Interviewer: The site on this HPr domain-containing protein from Enterocloster mixes charged side chains, nonpolar ones and strand backbone. How does an antibody Fv meet all three kinds of chemistry at once?

The target sequence is: MIKSAFSASDNQTLYRNQMKLLIQTGCKYSCRVTVDLAGRRFNAKSMMHIGDIKAGDRFELLFDGEDEIRALEEYSRVLETD

The starting Fv is: VH: QVQLQESGPGLVKPSETLSLTCTVSGFSKTSLRWHWVRQAPGKGLEWLGVIKRSGKTYYNTPFTSRLTISVDTSKNQFSLKLSSVTAADTAVYYCARQFPLTLDHWGQGTLVTVSS VL: EIVLTQSPDFQSVTPKEKVTITCRASQSAGSRFHWYQQKPDQSPKLLIKHAKVPESGIPSRFSGSGSGTDFTLTINSLEAEDAATYYCQQSNDYPWTFGQGTKLEIK

A model of the two together, with the target as the first chain:
């Protein structure tokens, strides 16, 4: 298991795109991807609680499985705001 | 395969501007972030700053008033300008690629000496 | 700013011995923490990424451990070619920072 910190953008357009990519990226990987938002944990591959992440929030992603390193690196790339 | 090479004058007079260019070759267009790091003779590594493809920069605190990093994507180059240099700015300057969270490719480094 | 403090600053070691280098962060770096090797007159080389993942092509004698604020680089059975300066580095927050370095020499 490995975890890393992420931030949701303060820009609403970038933030909405980040939330879309959060789910879509998880679907590429077999490992478990868990959001930790201020101590609350939920499945990153499910739309159930993604709306709890607000623009400007800090959160962690936890990766657990065979492809956890590849998943971490892809999430780091796609959730970058430019 | 990504390769980076620093170029620029090796000697700069005090109070003038140090100017360096990093040329990126290989499959570099997927890299979104480029860094400058320096190392004074016999000293450790010092992070100077980063530029994103958008042109957004972050500079290390001591350099915020003197440092400018810019990118020219049409030439696969990014550059560093450090104004008002002193002898304390004598160092080997490295450019490096970030992917995605590490500096996985570095240039060979170029020594810049600040001297009258 | 996350300050990284390495220990030791310098170590003279015998080949085939185990070497441990530590790095302490003033604030949590999570797993956004990496190790670099710099041989004399060379550029730094990425060694260990994400605290514990060796970069491709790195010999198996190199390993990393830790998370949060306390990190360790271990070299099992030191080789003569491992004489270098080792730097820890965090990419968790800007400004990115390096430790002061640990120089290893061979007896």
């Amino acid at each position: 298991m490995i975890k890393s910190a992420f931030s949701a953008s303060d820009n609403q357009t970038l933030y909405r795109n980040q939330m879309k990519l959060l789910i879509q990226t998880g679907c590429k990987y077999s490992c478990r991807v868990t959001v930790d938002l201020a101590g609350r944990r939920f499945n990153a591959k499910s739309m159930m609680h993604i709306g709890d992440i607000k623009a400007g929030d800090r959160f962690e992603l936890l990766f657990d499985g065979e492809d956890e390193i590849r998943a971490l690196e892809e999430y780091s790339r796609v959730l970058e705001t430019d | 395969q990504v390769q980076l090479q620093e170029s620029g004058p090796g000697l700069v007079k005090p109070s003038e501007t140090l100017s360096l260019t990093c040329t990126v070759s290989g499959f570099s267009k997927t890299s979104l972030r480029w860094h400058w790091v320096r190392q004074a003779p016999g000293k450790g590594l010092e992070w100077l700053g980063v530029i994103k493809r958008s042109g957004k920069t972050y500079y290390n605190t001591p350099f915020t008033s003197r440092l400018t990093i810019s990118v020219d994507t049409s030439k696969n180059q990014f550059s560093l300008k450090l104004s008002s240099v002193t002898a304390a700015d004598t160092a080997v300057y490295y450019c490096a690629r970030q992917f995605p969270l590490t500096l996985d490719h570095w240039g060979q480094g170029t020594l810049v000496t600040v001297s009258s | 700013e996350i300050v990284l403090t390495q220990s030791p600053d310098f170590q003279s070691v015998t080949p085939k011995e185990k070497v441990t280098i530590t790095c302490r962060a003033s604030q949590s770096a999570g797993s956004r923490f990496h190790w670099y090797q710099q041989k004399p007159d060379q550029s730094p080389k990425l060694l260990i990424k994400h605290a514990k993942v060796p970069e491709s092509g790195i010999p198996s004698r190199f390993s990393g451990s830790g998370s949060g604020t306390d990190f360790t680089l271990t070299i099992n059975s030191l080789e003569a070619e491992d004489a270098a300066t080792y730097y820890c580095q965090q990419s968790n927050d800007y400004p990115w920072t390096f430790g002061q370095g640990t120089k290893l020499e061979i007896k």

Designer: It divides the work between its heavy chain, HC, and light chain, LC, each numbered sequentially rather than by an antibody scheme. HC R33, K52 and S54 meet the target's acidic tail at E80 and D82, while HC P100 and L101 lie against a helix. LC S31 and R32 hydrogen-bond to the target's first strand, LC K49 and H50 engage target E73, and LC V53 rests on target I69. All structures here are modeled, and every effect on binding is an estimate untested by experiment.

Interviewer: Following HC R53K, how does the mutant compare with the starting design?

Designer: It is predicted to bind comparably, so the starting design stays. Neither arginine nor lysine makes a lasting target contact at this CDR-H2 position, and the positive charge is conserved. Nearby, HC K56 picks up a contact with target D82, without evident benefit.

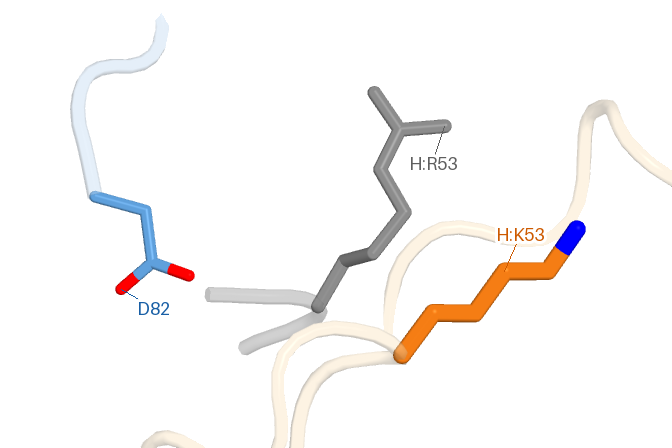
HC R53K is shown near target D82, with the old side chain in gray, the new one in orange and the target residue in blue. Dashes in these pictures mark polar contacts in a single prediction; the text follows the consensus of the predictions, so the two can differ.

Interviewer: Is it correct to say that HC S54K outperforms the starting design?

Designer: No, it is predicted to underperform and is dropped. The CDR-H2 serine sits against target D82. Lysine might seem a natural partner for that aspartate, but the mutant cannot be placed reliably on the target. The longer side chain may not fit, though there are no dependable contacts to confirm that.

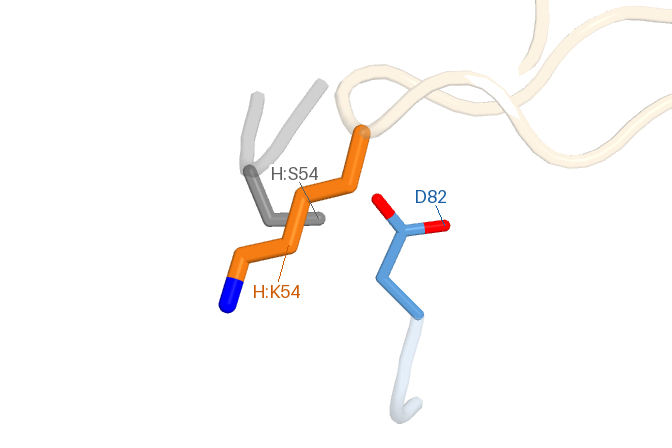
HC S54K is shown with target D82.

Interviewer: Gain, loss or no change from LC V53D?

Designer: A predicted loss, so valine stays. In CDR-L2 it makes a nonpolar contact with target I69, whereas the aspartate mutant has no trustworthy binding arrangement. A plausible reason is the cost of drawing a charged group out of water to face a hydrocarbon side chain.

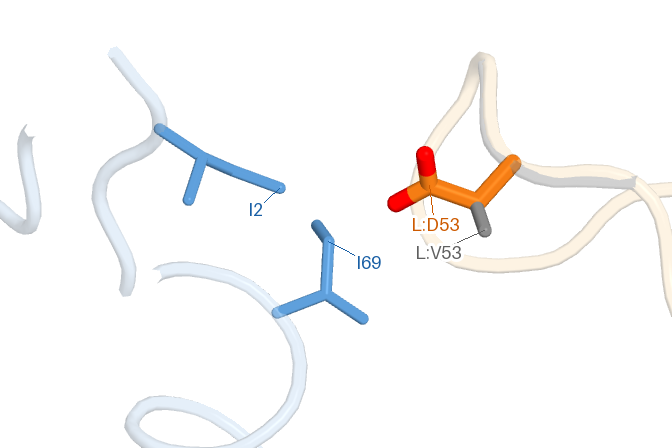
LC V53D is laid onto the earlier design's pose, beside target I2 and I69.

Interviewer: What is your best estimate: does LC G30T strengthen, weaken or preserve binding?

Designer: Strengthens, by this estimate, making it the best design so far. Glycine at this CDR-L1 position has no persistent contact, while threonine lies against target K3 and S4. It probably helps by adding a small surface that fits the strand, and it may also make the loop less flexible.

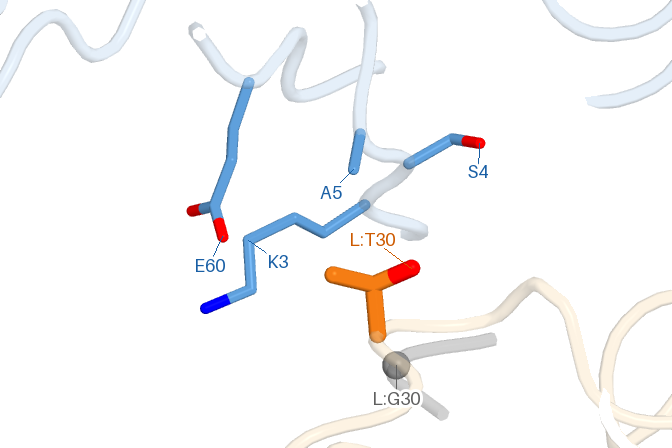
LC G30T is shown with target K3, S4, A5 and E60.

Interviewer: LC T30W: keep or toss, binding-wise?

Designer: Toss; predicted binding worsens against the threonine design. Tryptophan gives up the contacts with target K3 and S4 and reaches target A5 and E60 instead. The large ring apparently cannot settle where threonine does, and its new contacts do not seem to compensate.

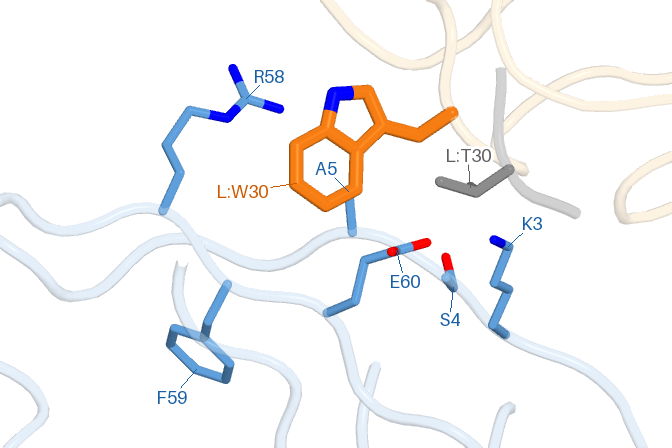
LC T30W is shown with target K3, S4, A5, R58, F59 and E60.

Interviewer: With LC T30 in place, does HC R53K make the binder less effective?

Designer: No, it is expected to be about equally effective, and arginine is retained. Again, neither side chain holds on to the target. The neighboring HC S54 loses its contact with target D82, at no clear cost.

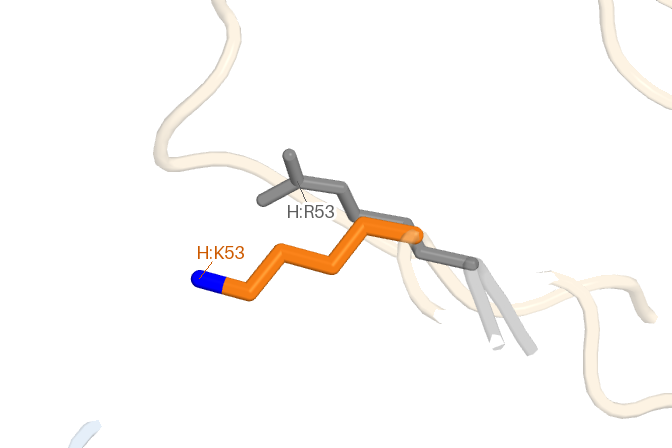
HC R53K is shown with no target residue close enough to be drawn.

Interviewer: Following LC V53I, how does the mutant compare with the best design so far?

Designer: It is predicted to bind worse, so it is set aside. Isoleucine touches target I69 just as valine does, so the contacts alone do not explain the drop. Both are nonpolar and branched, which suggests that even one extra carbon is hard to accommodate.

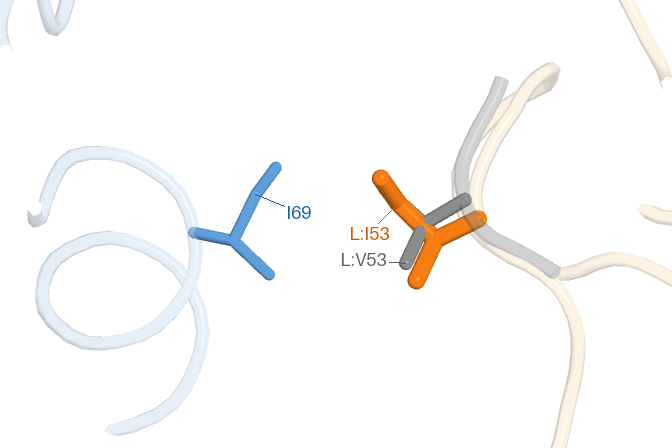
LC V53I is shown with target I69.

Interviewer: Would it be correct to say that LC V53W outperforms the best design so far?

Designer: No, it underperforms in the prediction, and valine remains. Tryptophan also rests on target I69, but gains no other partner for its much larger surface. My inference is that bulk here keeps the surrounding loop from sitting well against the helix.

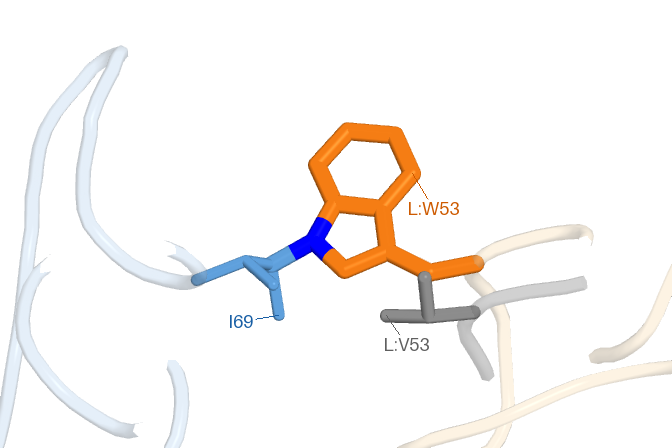
LC V53W is shown with target I69.

Interviewer: Gain, loss or no change from HC F99D?

Designer: A computed gain, carried forward alongside LC G30T. Phenylalanine in CDR-H3 leans against target R77, and aspartate replaces that contact with a salt bridge. HC P100 now touches target R77 too, and HC K52 gains a salt bridge to target E80. An opposite charge seems to suit this arginine better than an aromatic ring does, although those neighboring contacts may contribute.

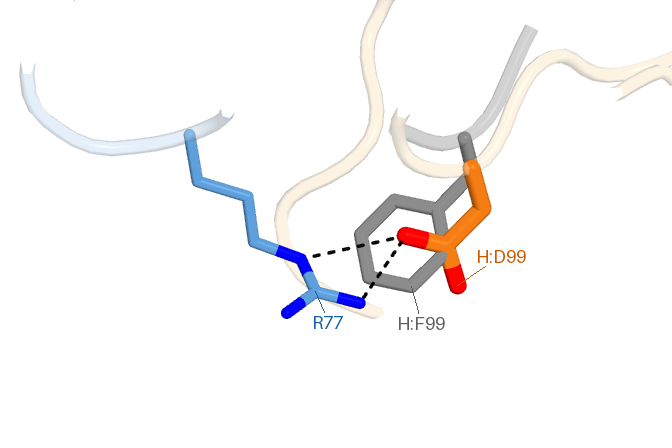
HC F99D is shown with target R77.

Interviewer: Could you estimate whether LC V53A strengthens, weakens or preserves binding?

Designer: Strengthens, by this estimate, and it joins the best design so far. Alanine keeps valine's contact with target I69. Meanwhile LC H50 gains packing against target I69 and E73, as does LC T30 against target K3. The salt bridge from HC K52 to target E80 is lost, along with a hydrogen bond from LC K52 to the backbone of target M1.

A small nonpolar side chain probably lets the light chain seat more snugly. That reading fits the other substitutions here, since isoleucine and tryptophan add bulk and aspartate adds charge.

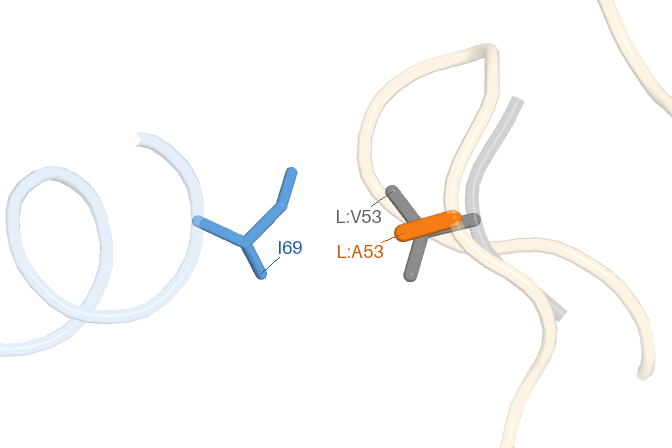
LC V53A is shown with target I69.

Interviewer: LC K52Y: keep or toss?

Designer: Either, as predicted binding is about the same; lysine stays. This CDR-L2 lysine touches target I2 and forms a salt bridge with target E68. Tyrosine keeps the first contact, trades the salt bridge for a hydrogen bond and also reaches target I69. The added packing may offset the lost charge pairing.

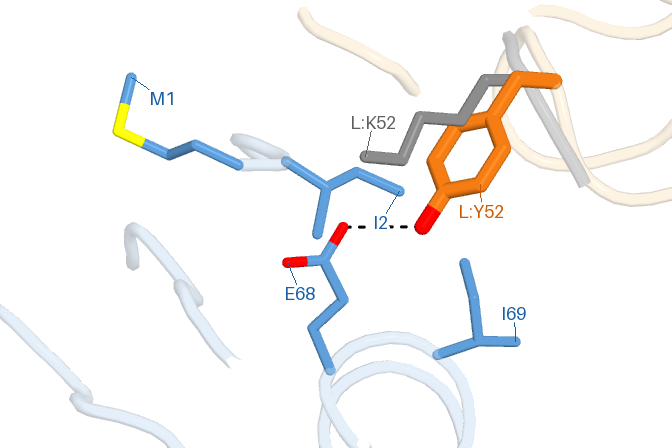
LC K52Y is shown with target M1, I2, E68 and I69.

Interviewer: Does LC S31D render the binder less effective?

Designer: Yes, less effective in the model, so serine is kept. This CDR-L1 serine lies against target I2 and hydrogen-bonds to the backbone of target K3 through both its own backbone and its side chain. Aspartate preserves those interactions and adds packing against target K3, so lost contacts are not the explanation. Holding a negative charge so close to the strand, partly away from water, may be costly.

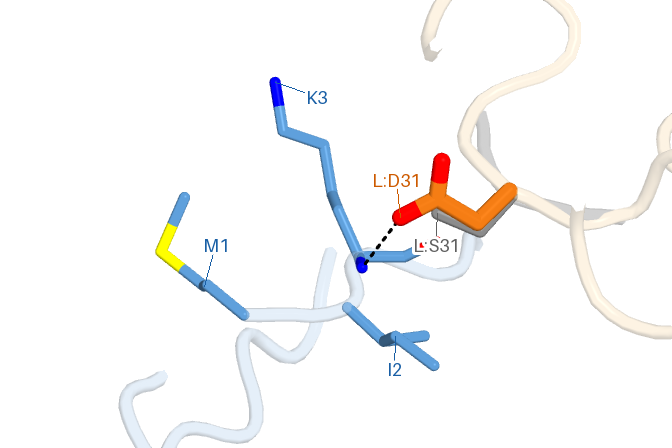
LC S31D is shown with target M1, I2 and K3.

Interviewer: Following LC S31Q, how does binding compare with the best design so far?

Designer: It is predicted to be worse, and serine stays. Glutamine still hydrogen-bonds to the backbone of target K3, but the bond between the two backbones and the contact with target I2 disappear. LC T30 also loses its contact with target K3, and LC H50 with target I69. LC K52 exchanges its salt bridge to target E68 for a hydrogen bond to the backbone of target M1. The longer side chain appears to shift the loop and disturb its neighbors.

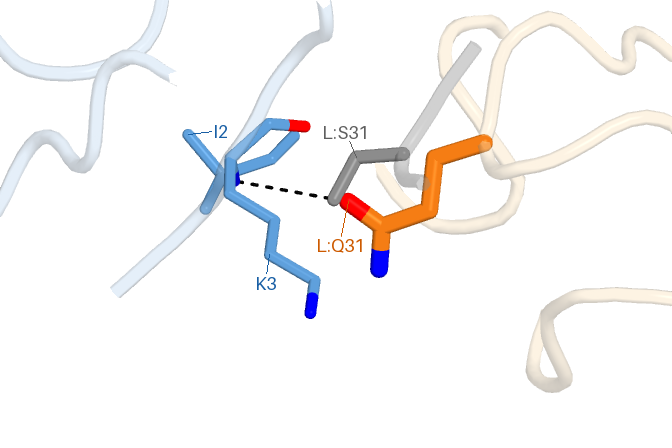
LC S31Q is shown with target I2 and K3.

Interviewer: Is it correct to say that HC L101I outperforms the best design so far?

Designer: Yes, it is predicted to, and the substitution is kept. Leucine in CDR-H3 rests on target S76, while isoleucine only grazes target S4, L72 and S76. Elsewhere, LC S31 gains packing against target K3. These contacts do not readily explain the improvement. Branching closer to the backbone may subtly change how the Fv sits.

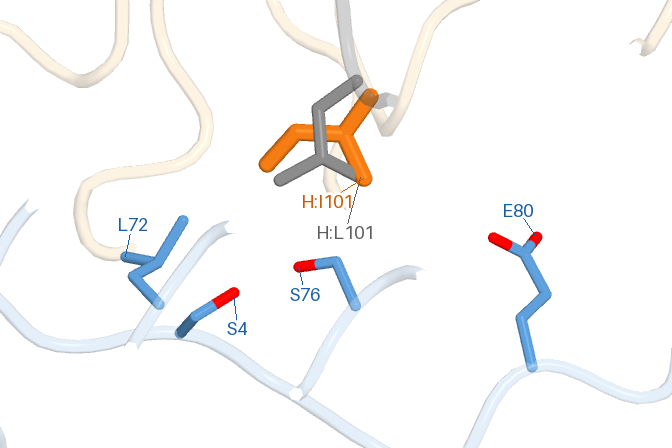
HC L101I is shown with target S4, L72, S76 and E80.

Interviewer: With HC I101 in place, gain, loss or no change from LC K52Y?

Designer: No real change is predicted, so lysine remains. Tyrosine again keeps the contact with target I2, adds target I69 and hydrogen-bonds to target E68 in place of the salt bridge. The two ways of covering this patch seem about equivalent.

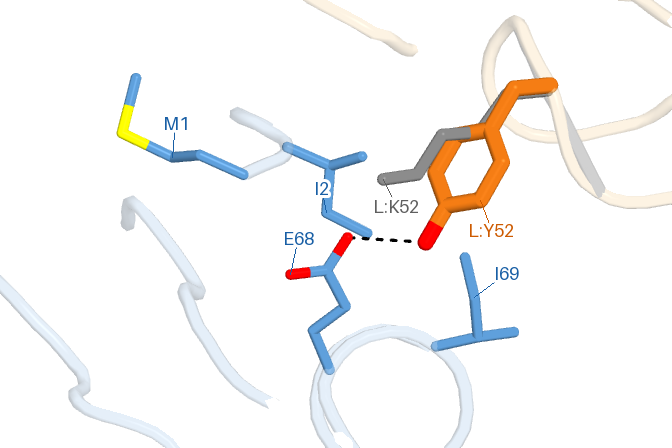
LC K52Y is shown beside target M1, I2, E68 and I69.

Interviewer: In that same background, would you estimate that LC S31D strengthens, weakens or preserves binding?

Designer: Weakens it greatly, by this estimate, so it is dropped. Serine and aspartate both touch target I2 and K3 and make the same kinds of hydrogen bond to the strand, and LC H50 even gains a contact with target I2. The contacts leave the large loss unexplained, though a poorly accommodated charge is again plausible.

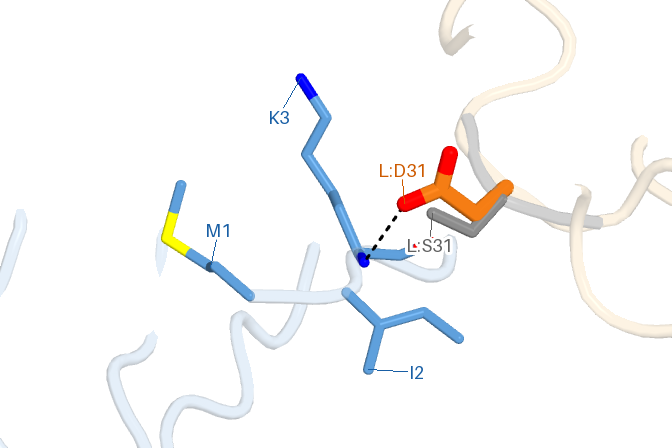
LC S31D is shown beside target M1, I2 and K3.

Interviewer: Which design comes out best overall?

Designer: The one carrying HC F99D + HC L101I + LC G30T + LC V53A. It is predicted to bind far better than the start, and its interface is modeled with confidence.

Its sequence is: VH: QVQLQESGPGLVKPSETLSLTCTVSGFSKTSLRWHWVRQAPGKGLEWLGVIKRSGKTYYNTPFTSRLTISVDTSKNQFSLKLSSVTAADTAVYYCARQDPITLDHWGQGTLVTVSS VL: EIVLTQSPDFQSVTPKEKVTITCRASQSATSRFHWYQQKPDQSPKLLIKHAKAPESGIPSRFSGSGSGTDFTLTINSLEAEDAATYYCQQSNDYPWTFGQGTKLEIK

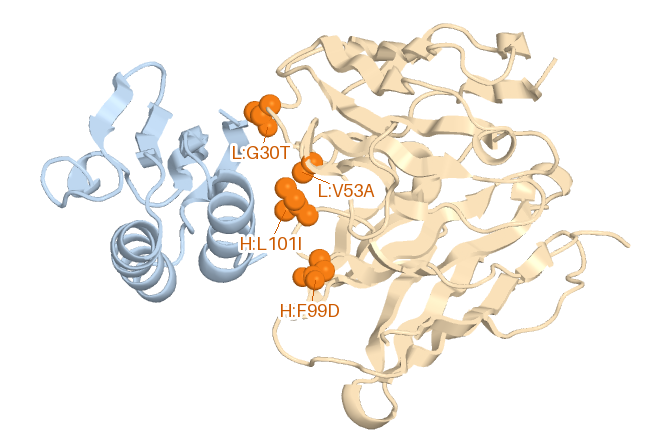
The whole final complex is shown with the target in pale blue, the binder in pale orange and the side chains that differ from the start as orange spheres.

Interviewer: What does this target want from a binder?

Designer: The predictions favor opposite charges facing its charged side chains. In the final model, HC D99 pairs with target R77, LC D93 with target R58, LC K49 with target E73, and HC K52 once more with target E80, which HC R33 also touches. Of those pairs, only the first is supported by a direct substitution. LC 52 can meet target E68 with either lysine or tyrosine, and HC 53, which makes no lasting contact, accepts arginine or lysine.

Along the target's first strand, they favor small, neutral polar residues, threonine at LC 30 and serine at LC 31, next to the hydrogen bonds from LC R32. Against the helix, where LC H50 and HC P100 supply packing, they favor alanine at LC 53 and, for less clear reasons, isoleucine at HC 101.

They disfavor tryptophan at LC 30, aspartate or glutamine at LC 31, and bulk or negative charge at LC 53. At HC 54 they prefer a small serine to lysine, even with the acidic target D82 alongside.